The target is the transcription regulator PadR N-terminal domain-containing protein, from bacteria.

Target sequence: MKNHRELLKGSTDHLLLSLIEQEPTYGYQLIKEIGKRSGGYFQFKESTLYPALHRLENEGFIEGKWERLPNGQERRYYYLTESGRRVLNEKRNEWLGFSAAVNLVIEPVKVSEGVKF

Starting minibinder: MKLEDAEIRVGYEIDDGDPRLFIELRFPKENIIITIVQDREDPDIVNVYYYDPSKNEWKTLKVRVEGPMKNVDKLMRKVLEEIEKQ

Co-folded model of the target and the binder:
């Protein structure tokens, strides 16, 4: 499924911010969750993930924190900032408009179909 | 970049398997972050992710560490040496 990586381009920030908004999470869990929720359509590599997380943190959209687990080990968790929440809403609205426009063009016109409310 | 100037954090990336060593080096003056993560398949390899401001691009590097990863200081110094060769 090599083509999935090319379709992932341009969506990386949106996917990461959306998952972090739902709950604070850590790097590898993001990879697992994207793969699981997309039914395997998206398969992030760590080489895609960590640069994106660093960029989002540097831009102030997420904040990384080191948290101690019950077993004494530390893990880096990511939290969404207010600035990150605003940019996520913008990306979500842009996607909704874009996808709606694409579907209007590629879906067949069904003249015999009745009006739906 | 000298290790002595870095803010160093050593922790773990956790998955379904064993914890993998996760190291973050921050160089505040240069505004550089280097992430070092033990490879999922080969415990003697670390994957290194960093931003190169001189080339305005993110870089990925695999570094083979010497023996077991019991000396984090030596690991970090080797990583910085390998970055310098880039």
């Amino acid at each position: 499924m090599k083509n999935h990586r090319e379709l992932l381009k341009g969506s990386t920030d949106h996917l990461l911010l959306s998952l972090i908004e739902q709950e604070p999470t850590y790097g590898y869990q993001l990879i697992k969750e994207i793969g699981k929720r997309s039914g395997g359509y998206f398969q992030f590599k760590e080489s895609t993930l960590y640069p994106a997380l660093h960029r989002l943190e540097n831009e102030g959209f997420i904040e990384g924190k080191w948290e101690r687990l019950p077993n004494g080990q530390e893990r880096r968790y990511y939290y969404l900032t207010e600035s990150g929440r605003r940019v996520l809403n913008e990306k979500r609205n842009e996607w909704l408009g874009f996808s709606a426009a694409v579907n209007l063009v590629i879906e067949p016109v069904k003249v015999s179909e009745g009006v739906k409310f | 970049m000298k290790l002595e100037d870095a803010e160093i954090r050593v922790g773990y990336e956790i998955d379904d398997g064993d914890p993998r060593l996760f190291i973050e080096l921050r160089f505040p003056k240069e505004n550089i972050i280097i992430t070092i993560v033990q490879d999922r398949e080969d415990p003697d390899i670390v994957n290194v992710y960093y931003y190169d401001p001189s080339k305005n691009e993110w870089k990925t590097l695999k570094v083979r560490v010497e023996g077991p990863m019991k000396n984090v200081d030596k690991l970090m110094r080797k990583v910085l040496e390998e970055i310098e060769k880039q």

All the structures and binding effects described here were predicted by computation, not measured.

With G11L, E13Y and R40K, the binder was expected to bind less tightly than the starting design. The binder's Gly11 had grazed target Trp66 and Glu74, its Glu13 had hydrogen-bonded to target Tyr50 and the Tyr28 backbone, and its Arg40 had rested on that same Tyr28. The variant could not be placed reliably on the target, and I couldn't pin the loss on any one edit.

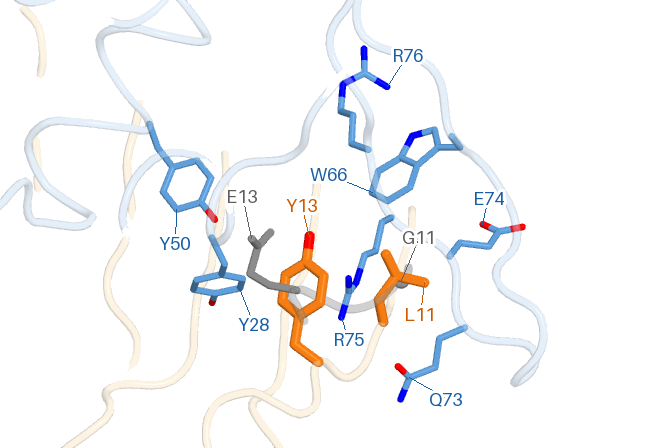
E13Y and G11L near target Tyr28, Tyr50, Trp66 and Glu74, with old side chains gray, new ones orange and target residues blue. These views use one predicted model apiece and draw its polar contacts as dashes; the text counts only contacts that most of the models share.

With E13V alone, again on the starting design, predicted binding weakened. No trustworthy complex emerged, but a valine side chain cannot make the hydrogen bonds that glutamate had made to target Tyr28 and Tyr50. That suggested a need for a polar group at this point on the binder's first strand.

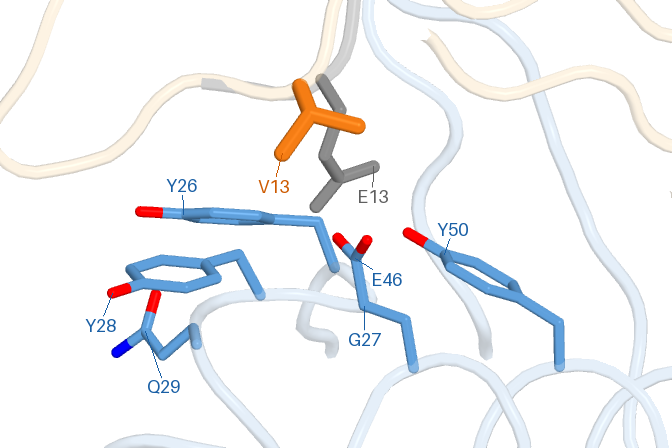
E13V with target Tyr26, Gly27, Tyr28 and Tyr50.

When the starting binder underwent G11F, its complex with the target was predicted to form less readily. Glycine had sat just within reach of target Trp66 and Glu74, so there may have been no room for a phenyl ring. That is only an inference, since the variant's placement was uncertain.

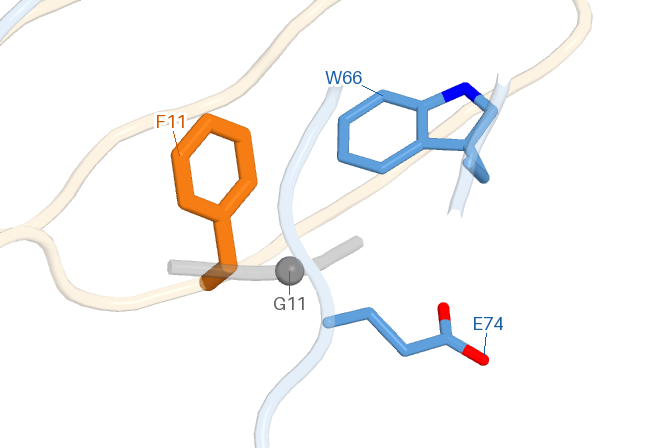
G11F beside target Trp66 and Glu74.

The way I read the prediction, combining R9E, F22Y and R40G was a loss for binding. Binder Arg9 had lain against target Trp66 and formed a salt bridge with Glu74, which a glutamate would likely repel. The other edits added a hydroxyl to the ring nestled among target Tyr50, Trp66 and Arg76, and removed a side chain touching target Tyr28. With no dependable model of the complex, all three remained suspects.

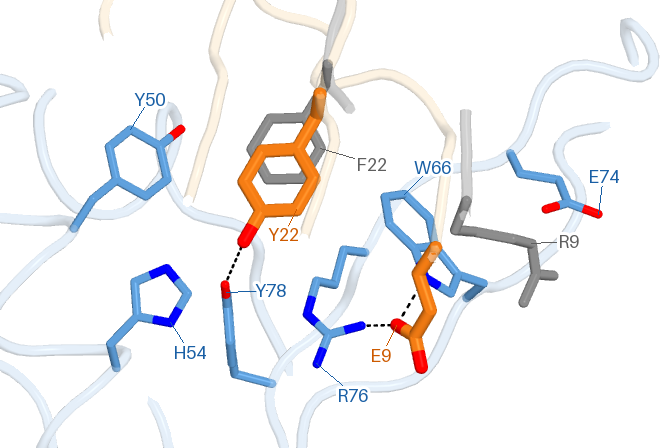
F22Y and R9E with target Tyr50, Trp66, Glu74 and Arg76.

With R20N, the binder was expected to bind about as tightly as before. This second-strand position gave up its salt bridge to target Glu46, and binder Ile14 came away from target Arg75. However, binder Arg40 took over the pairing with Glu46, which may have compensated. The starting design remained the running best.

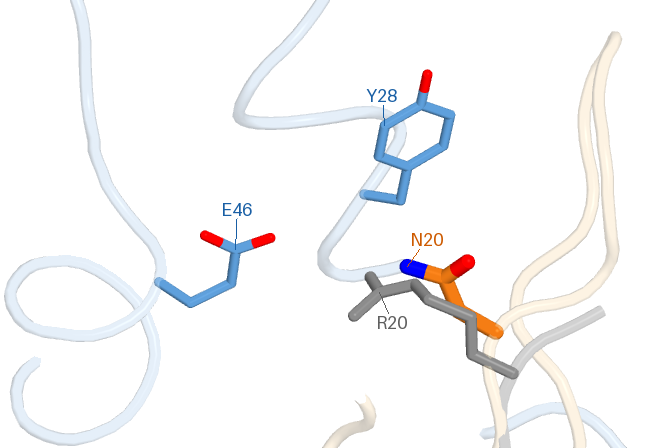
R20N near target Tyr28 and Glu46.

With W58S, predicted binding improved greatly, and this variant became the running best. The tryptophan on the binder's fifth strand had covered target Pro51 and His54, whereas serine only brushed Pro51. Meanwhile binder Tyr51, on the fourth strand, settled against target His54 and Arg55 and hydrogen-bonded to Asn58. My reading is that the bulky indole had kept a better-suited neighbour away from this target helix.

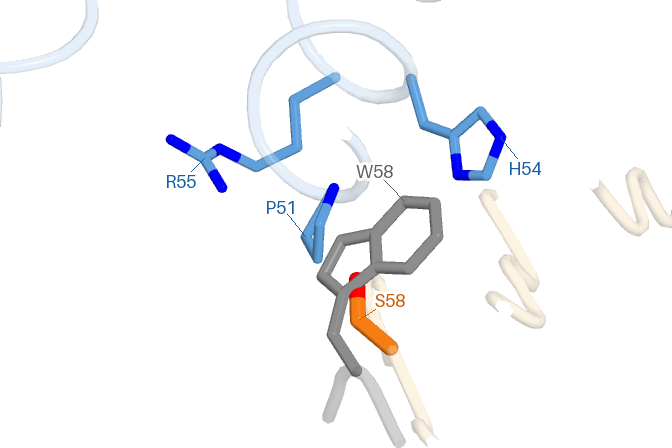
W58S with target Pro51, His54 and Arg55.

When that new running best underwent R9F, I14R and N56Y, the complex was predicted to form less readily. Binder Phe9 still touched target Trp66 and Glu74 but could not form the salt bridge. Binder Arg14 made a backbone hydrogen bond to target Arg75 in place of isoleucine's packing, and binder Tyr56 found no lasting partner. Binder Tyr51 also let go of target Asn58, as did binder Phe22 of target Arg76, so several causes were plausible.

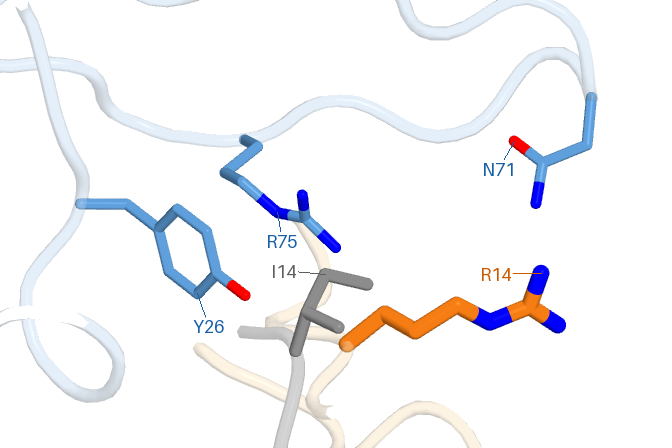
I14R near target Tyr26, Asn71 and Arg75.

As I saw it, Y12N was a non-event for predicted binding, and it was not kept. Tyrosine's packing on target Gln73 gave way to a hydrogen bond with the same residue. The backbone-to-backbone hydrogen bond with target Glu74 survived, which suggested that the main chain mattered more here than the aromatic ring.

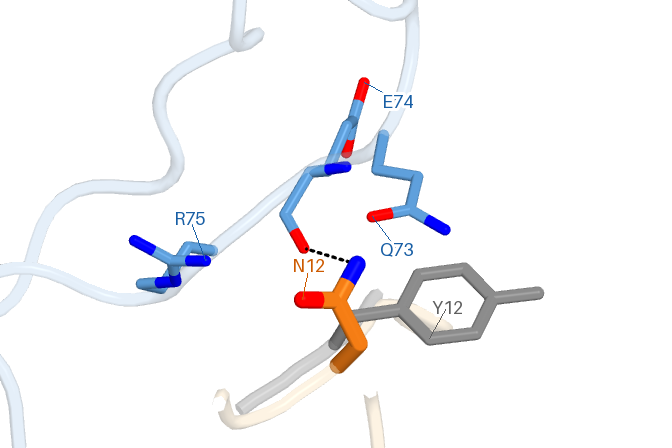
Y12N alongside target Gln73, Glu74 and Arg75.

With D16Y, F22V and E24A, the binder was expected to bind far less tightly, and no convincing bound arrangement was found. Binder Asp16 had only skimmed target Tyr28, but the two second-strand residues had been closely engaged: Phe22 against target Tyr50, Trp66 and Arg76, and Glu24 against the latter two, with a salt bridge to Arg76. Shortening both probably hollowed out that patch, though neither edit was tested alone.

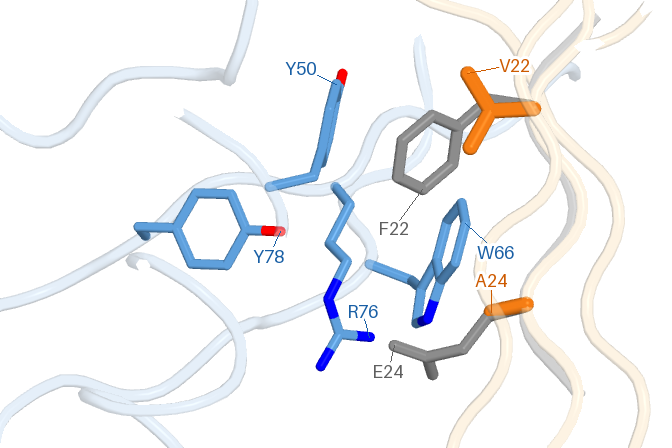
E24A and F22V with target Tyr50, Trp66, Arg76 and Tyr78.

With S58A, modelled binding weakened. Alanine rested on target Pro51, but binder Tyr51 lost its hydrogen bond to target Asn58, and binder Val37 and Arg40 drew away from target Tyr50 and Tyr28, respectively. New contacts from binder Asp16 and Asn31 apparently did not make up for that. Small size alone seemed insufficient at position 58, although the contacts did not reveal what serine's hydroxyl contributed.

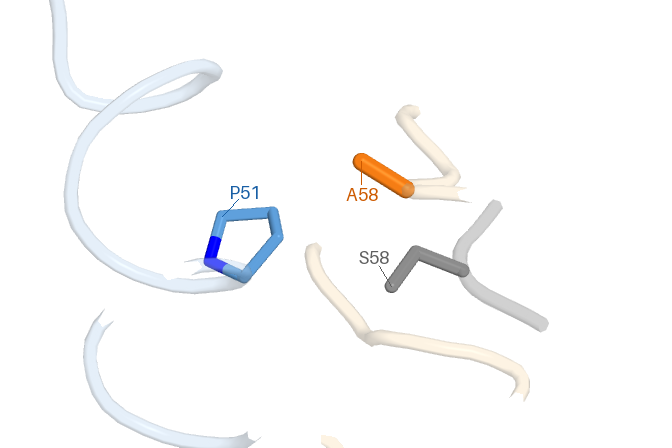
S58A next to target Pro51.

When the running best underwent T35K, the complex was predicted to form far less readily. Threonine on the binder's third strand had hydrogen-bonded to target His54. A long, charged lysine probably could neither fit the same space nor reproduce that bond, but there was no reliable structure in which to check this.

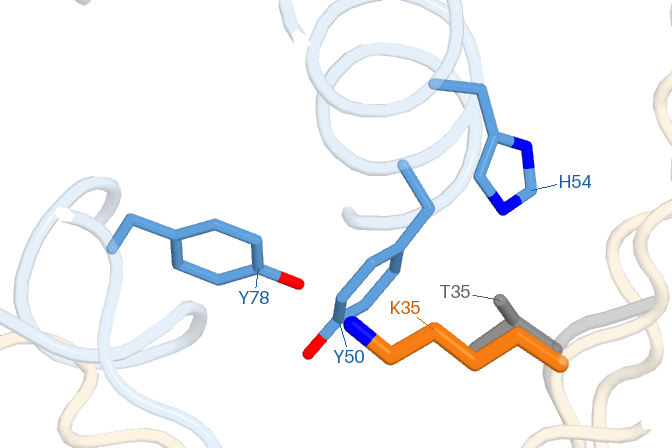
T35K, laid onto the earlier design's pose, with target Tyr50, His54 and Tyr78.

To my eye, S58Y was a large loss for predicted binding. The new tyrosine spread across target Pro51, His54 and Arg55, while binder Tyr51 lost its packing on His54 and Arg55 and its hydrogen bond to target Asn58. As with the original tryptophan, a big ring at position 58 seemed to displace binder Tyr51. An edited residue can gain contacts while the interface as a whole suffers.

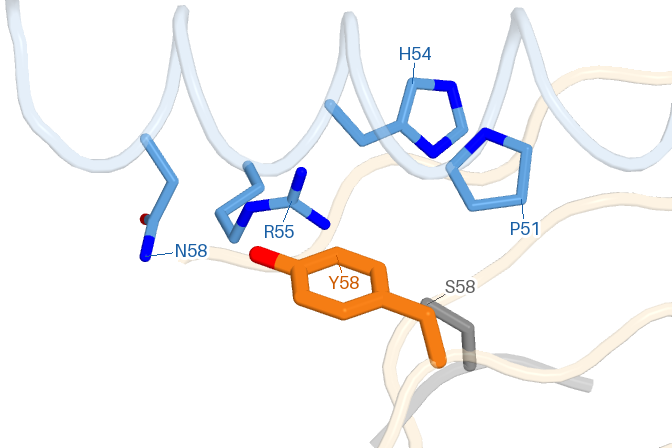
S58Y with target Pro51, His54, Arg55 and Asn58.

With E13N, the binder was expected to bind about as tightly as the running best, so glutamate stayed. Asparagine dropped the hydrogen bonds to the backbone of target Gly27 and Tyr28 but kept the one to target Tyr50. Set beside the valine result, this pointed to the Tyr50 bond, more than the negative charge, as the useful feature.

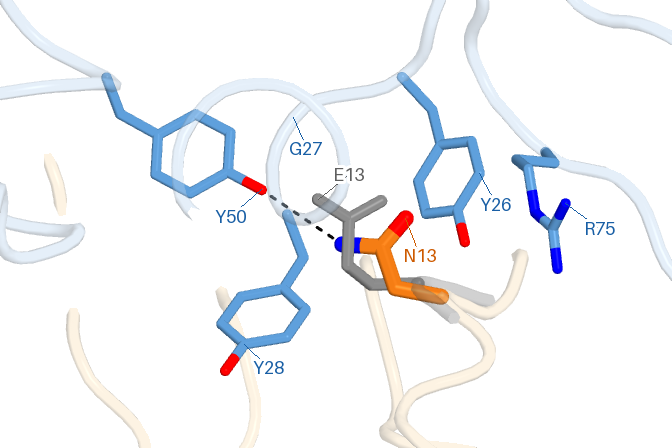
E13N near target Gly27, Tyr28 and Tyr50.

With P53K, computed binding improved, and the edit joined W58S in the running best. Proline in this binder loop had leaned on target Asn58, and lysine kept that contact while adding a backbone hydrogen bond to it. Proline lacks an amide hydrogen and restricts the main chain, so the benefit may have come from freeing the backbone more than from adding a charge.

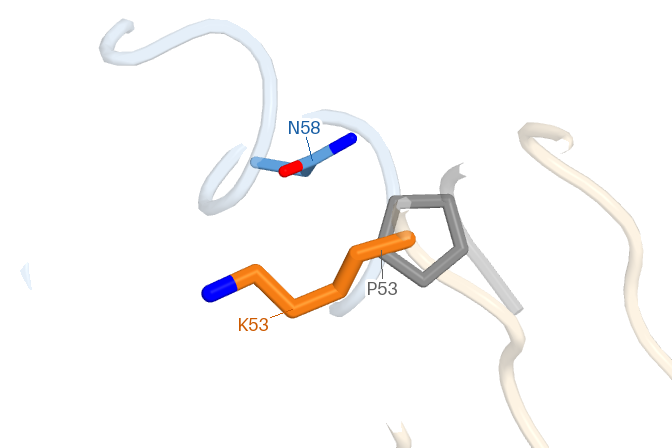
P53K beside target Asn58.

When that binder underwent R9K, Y12K and I14E, its complex was predicted to form about as readily, and the edits were not carried forward. Binder Lys9 preserved the packing on target Trp66 and the salt bridge to Glu74, consistent with either positive side chain serving there. Binder Lys12 kept tyrosine's contacts with target Gln73 and Glu74, while binder Glu14 traded packing on target Arg75 for a backbone hydrogen bond to Tyr26.

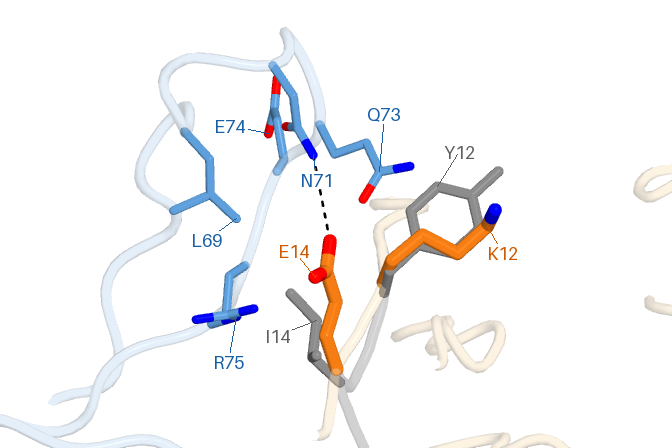
I14E and Y12K with target Gln73, Glu74 and Arg75.

The way I saw it, the combination of Y12E, I14D and T60I was a gain for predicted binding, and it became the running best. Binder Glu12 held on to target Gln73 and Glu74 while also reaching Leu69 and hydrogen-bonding to Asn71. Binder Asp14 lay against target Tyr28 and made a backbone hydrogen bond to Arg75. On the binder's fifth strand, Ile60 met target Ser47, where threonine had hardly reached Pro51. Each edit added contacts, so I couldn't credit one over the others.

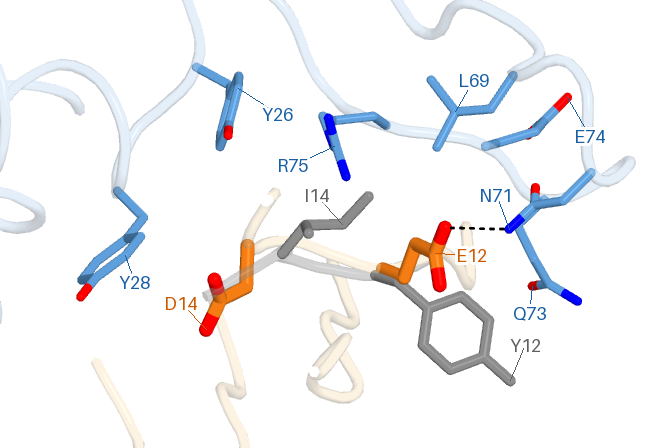
Y12E and I14D with target Tyr28, Leu69, Asn71, Gln73, Glu74 and Arg75.

With R26M, V37I and Y49Q, the binder was expected to bind far less tightly. Binder Met26 lost arginine's salt bridge to target Glu57 and gained no stable contact in return. Binder Ile37 kept target Tyr50 and added Tyr28, while binder Gln49 kept Tyr50 but shifted from target Glu46 and Ser47 to Pro51 and His54. The salt bridge from binder Arg20 to target Glu46 also disappeared. Lost charge pairing and the missing aromatic ring were both plausible causes, and this variant could not separate them.

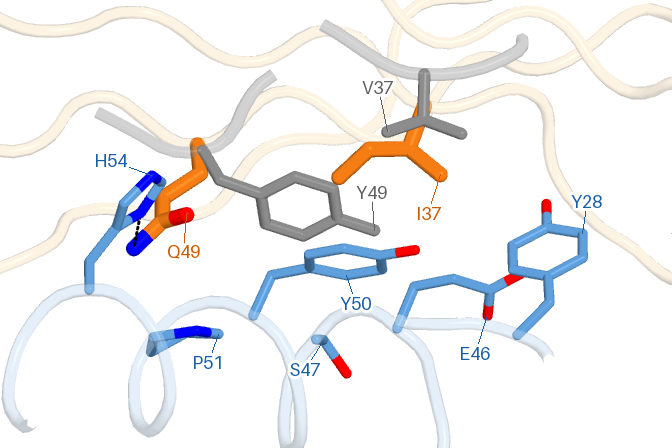
Y49Q and V37I with target Tyr28, Glu46, Ser47, Tyr50, Pro51 and His54.

The best design overall carried Y12E, I14D, P53K, W58S and T60I. It was predicted to bind far better than the starting design, with a confidently modelled interface.

Final sequence: MKLEDAEIRVGEEDDDGDPRLFIELRFPKENIIITIVQDREDPDIVNVYYYDKSKNESKILKVRVEGPMKNVDKLMRKVLEEIEKQ

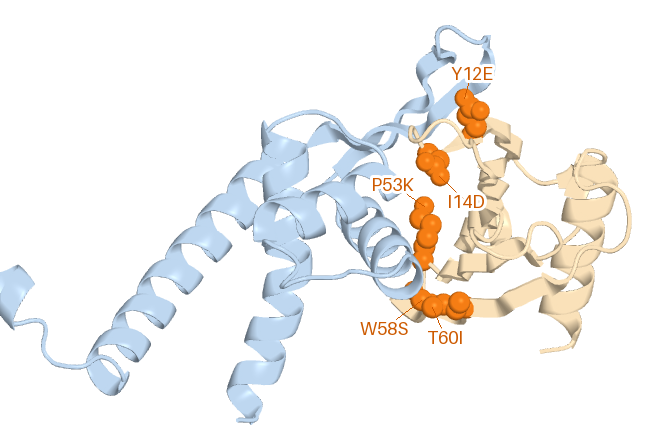
The whole final complex, with the target pale blue, the binder pale orange and the side chains that differ from the start as orange spheres.

For this target, the predictions favor a binder that leaves its Tyr51 free to lie against target His54 and Arg55 and hydrogen-bond to Asn58. That went with serine at binder position 58, where tryptophan, tyrosine and even alanine fared worse. Along the same target helix, they favor lysine over proline at binder position 53, and a short hydrogen-bonding threonine at 35. Binder position 13 appears to need a polar group that reaches target Tyr50, with glutamate and asparagine both serving, while position 12 tolerated varied side chains, all of which kept its backbone paired with target Glu74.

On the weaker evidence of grouped edits, the predictions also favor a positive residue at binder position 9 facing target Glu74, binder Phe22 and Glu24 against target Trp66 and Arg76, binder Arg26 opposite target Glu57, and binder Tyr49 over target Glu46, Ser47 and Tyr50. Acidic residues at binder positions 12 and 14 were favored as a set with isoleucine at 60. The clearest things to avoid in the binder, by these predictions, are bulk at Gly11, valine at 13, lysine at 35 and a large aromatic ring at 58.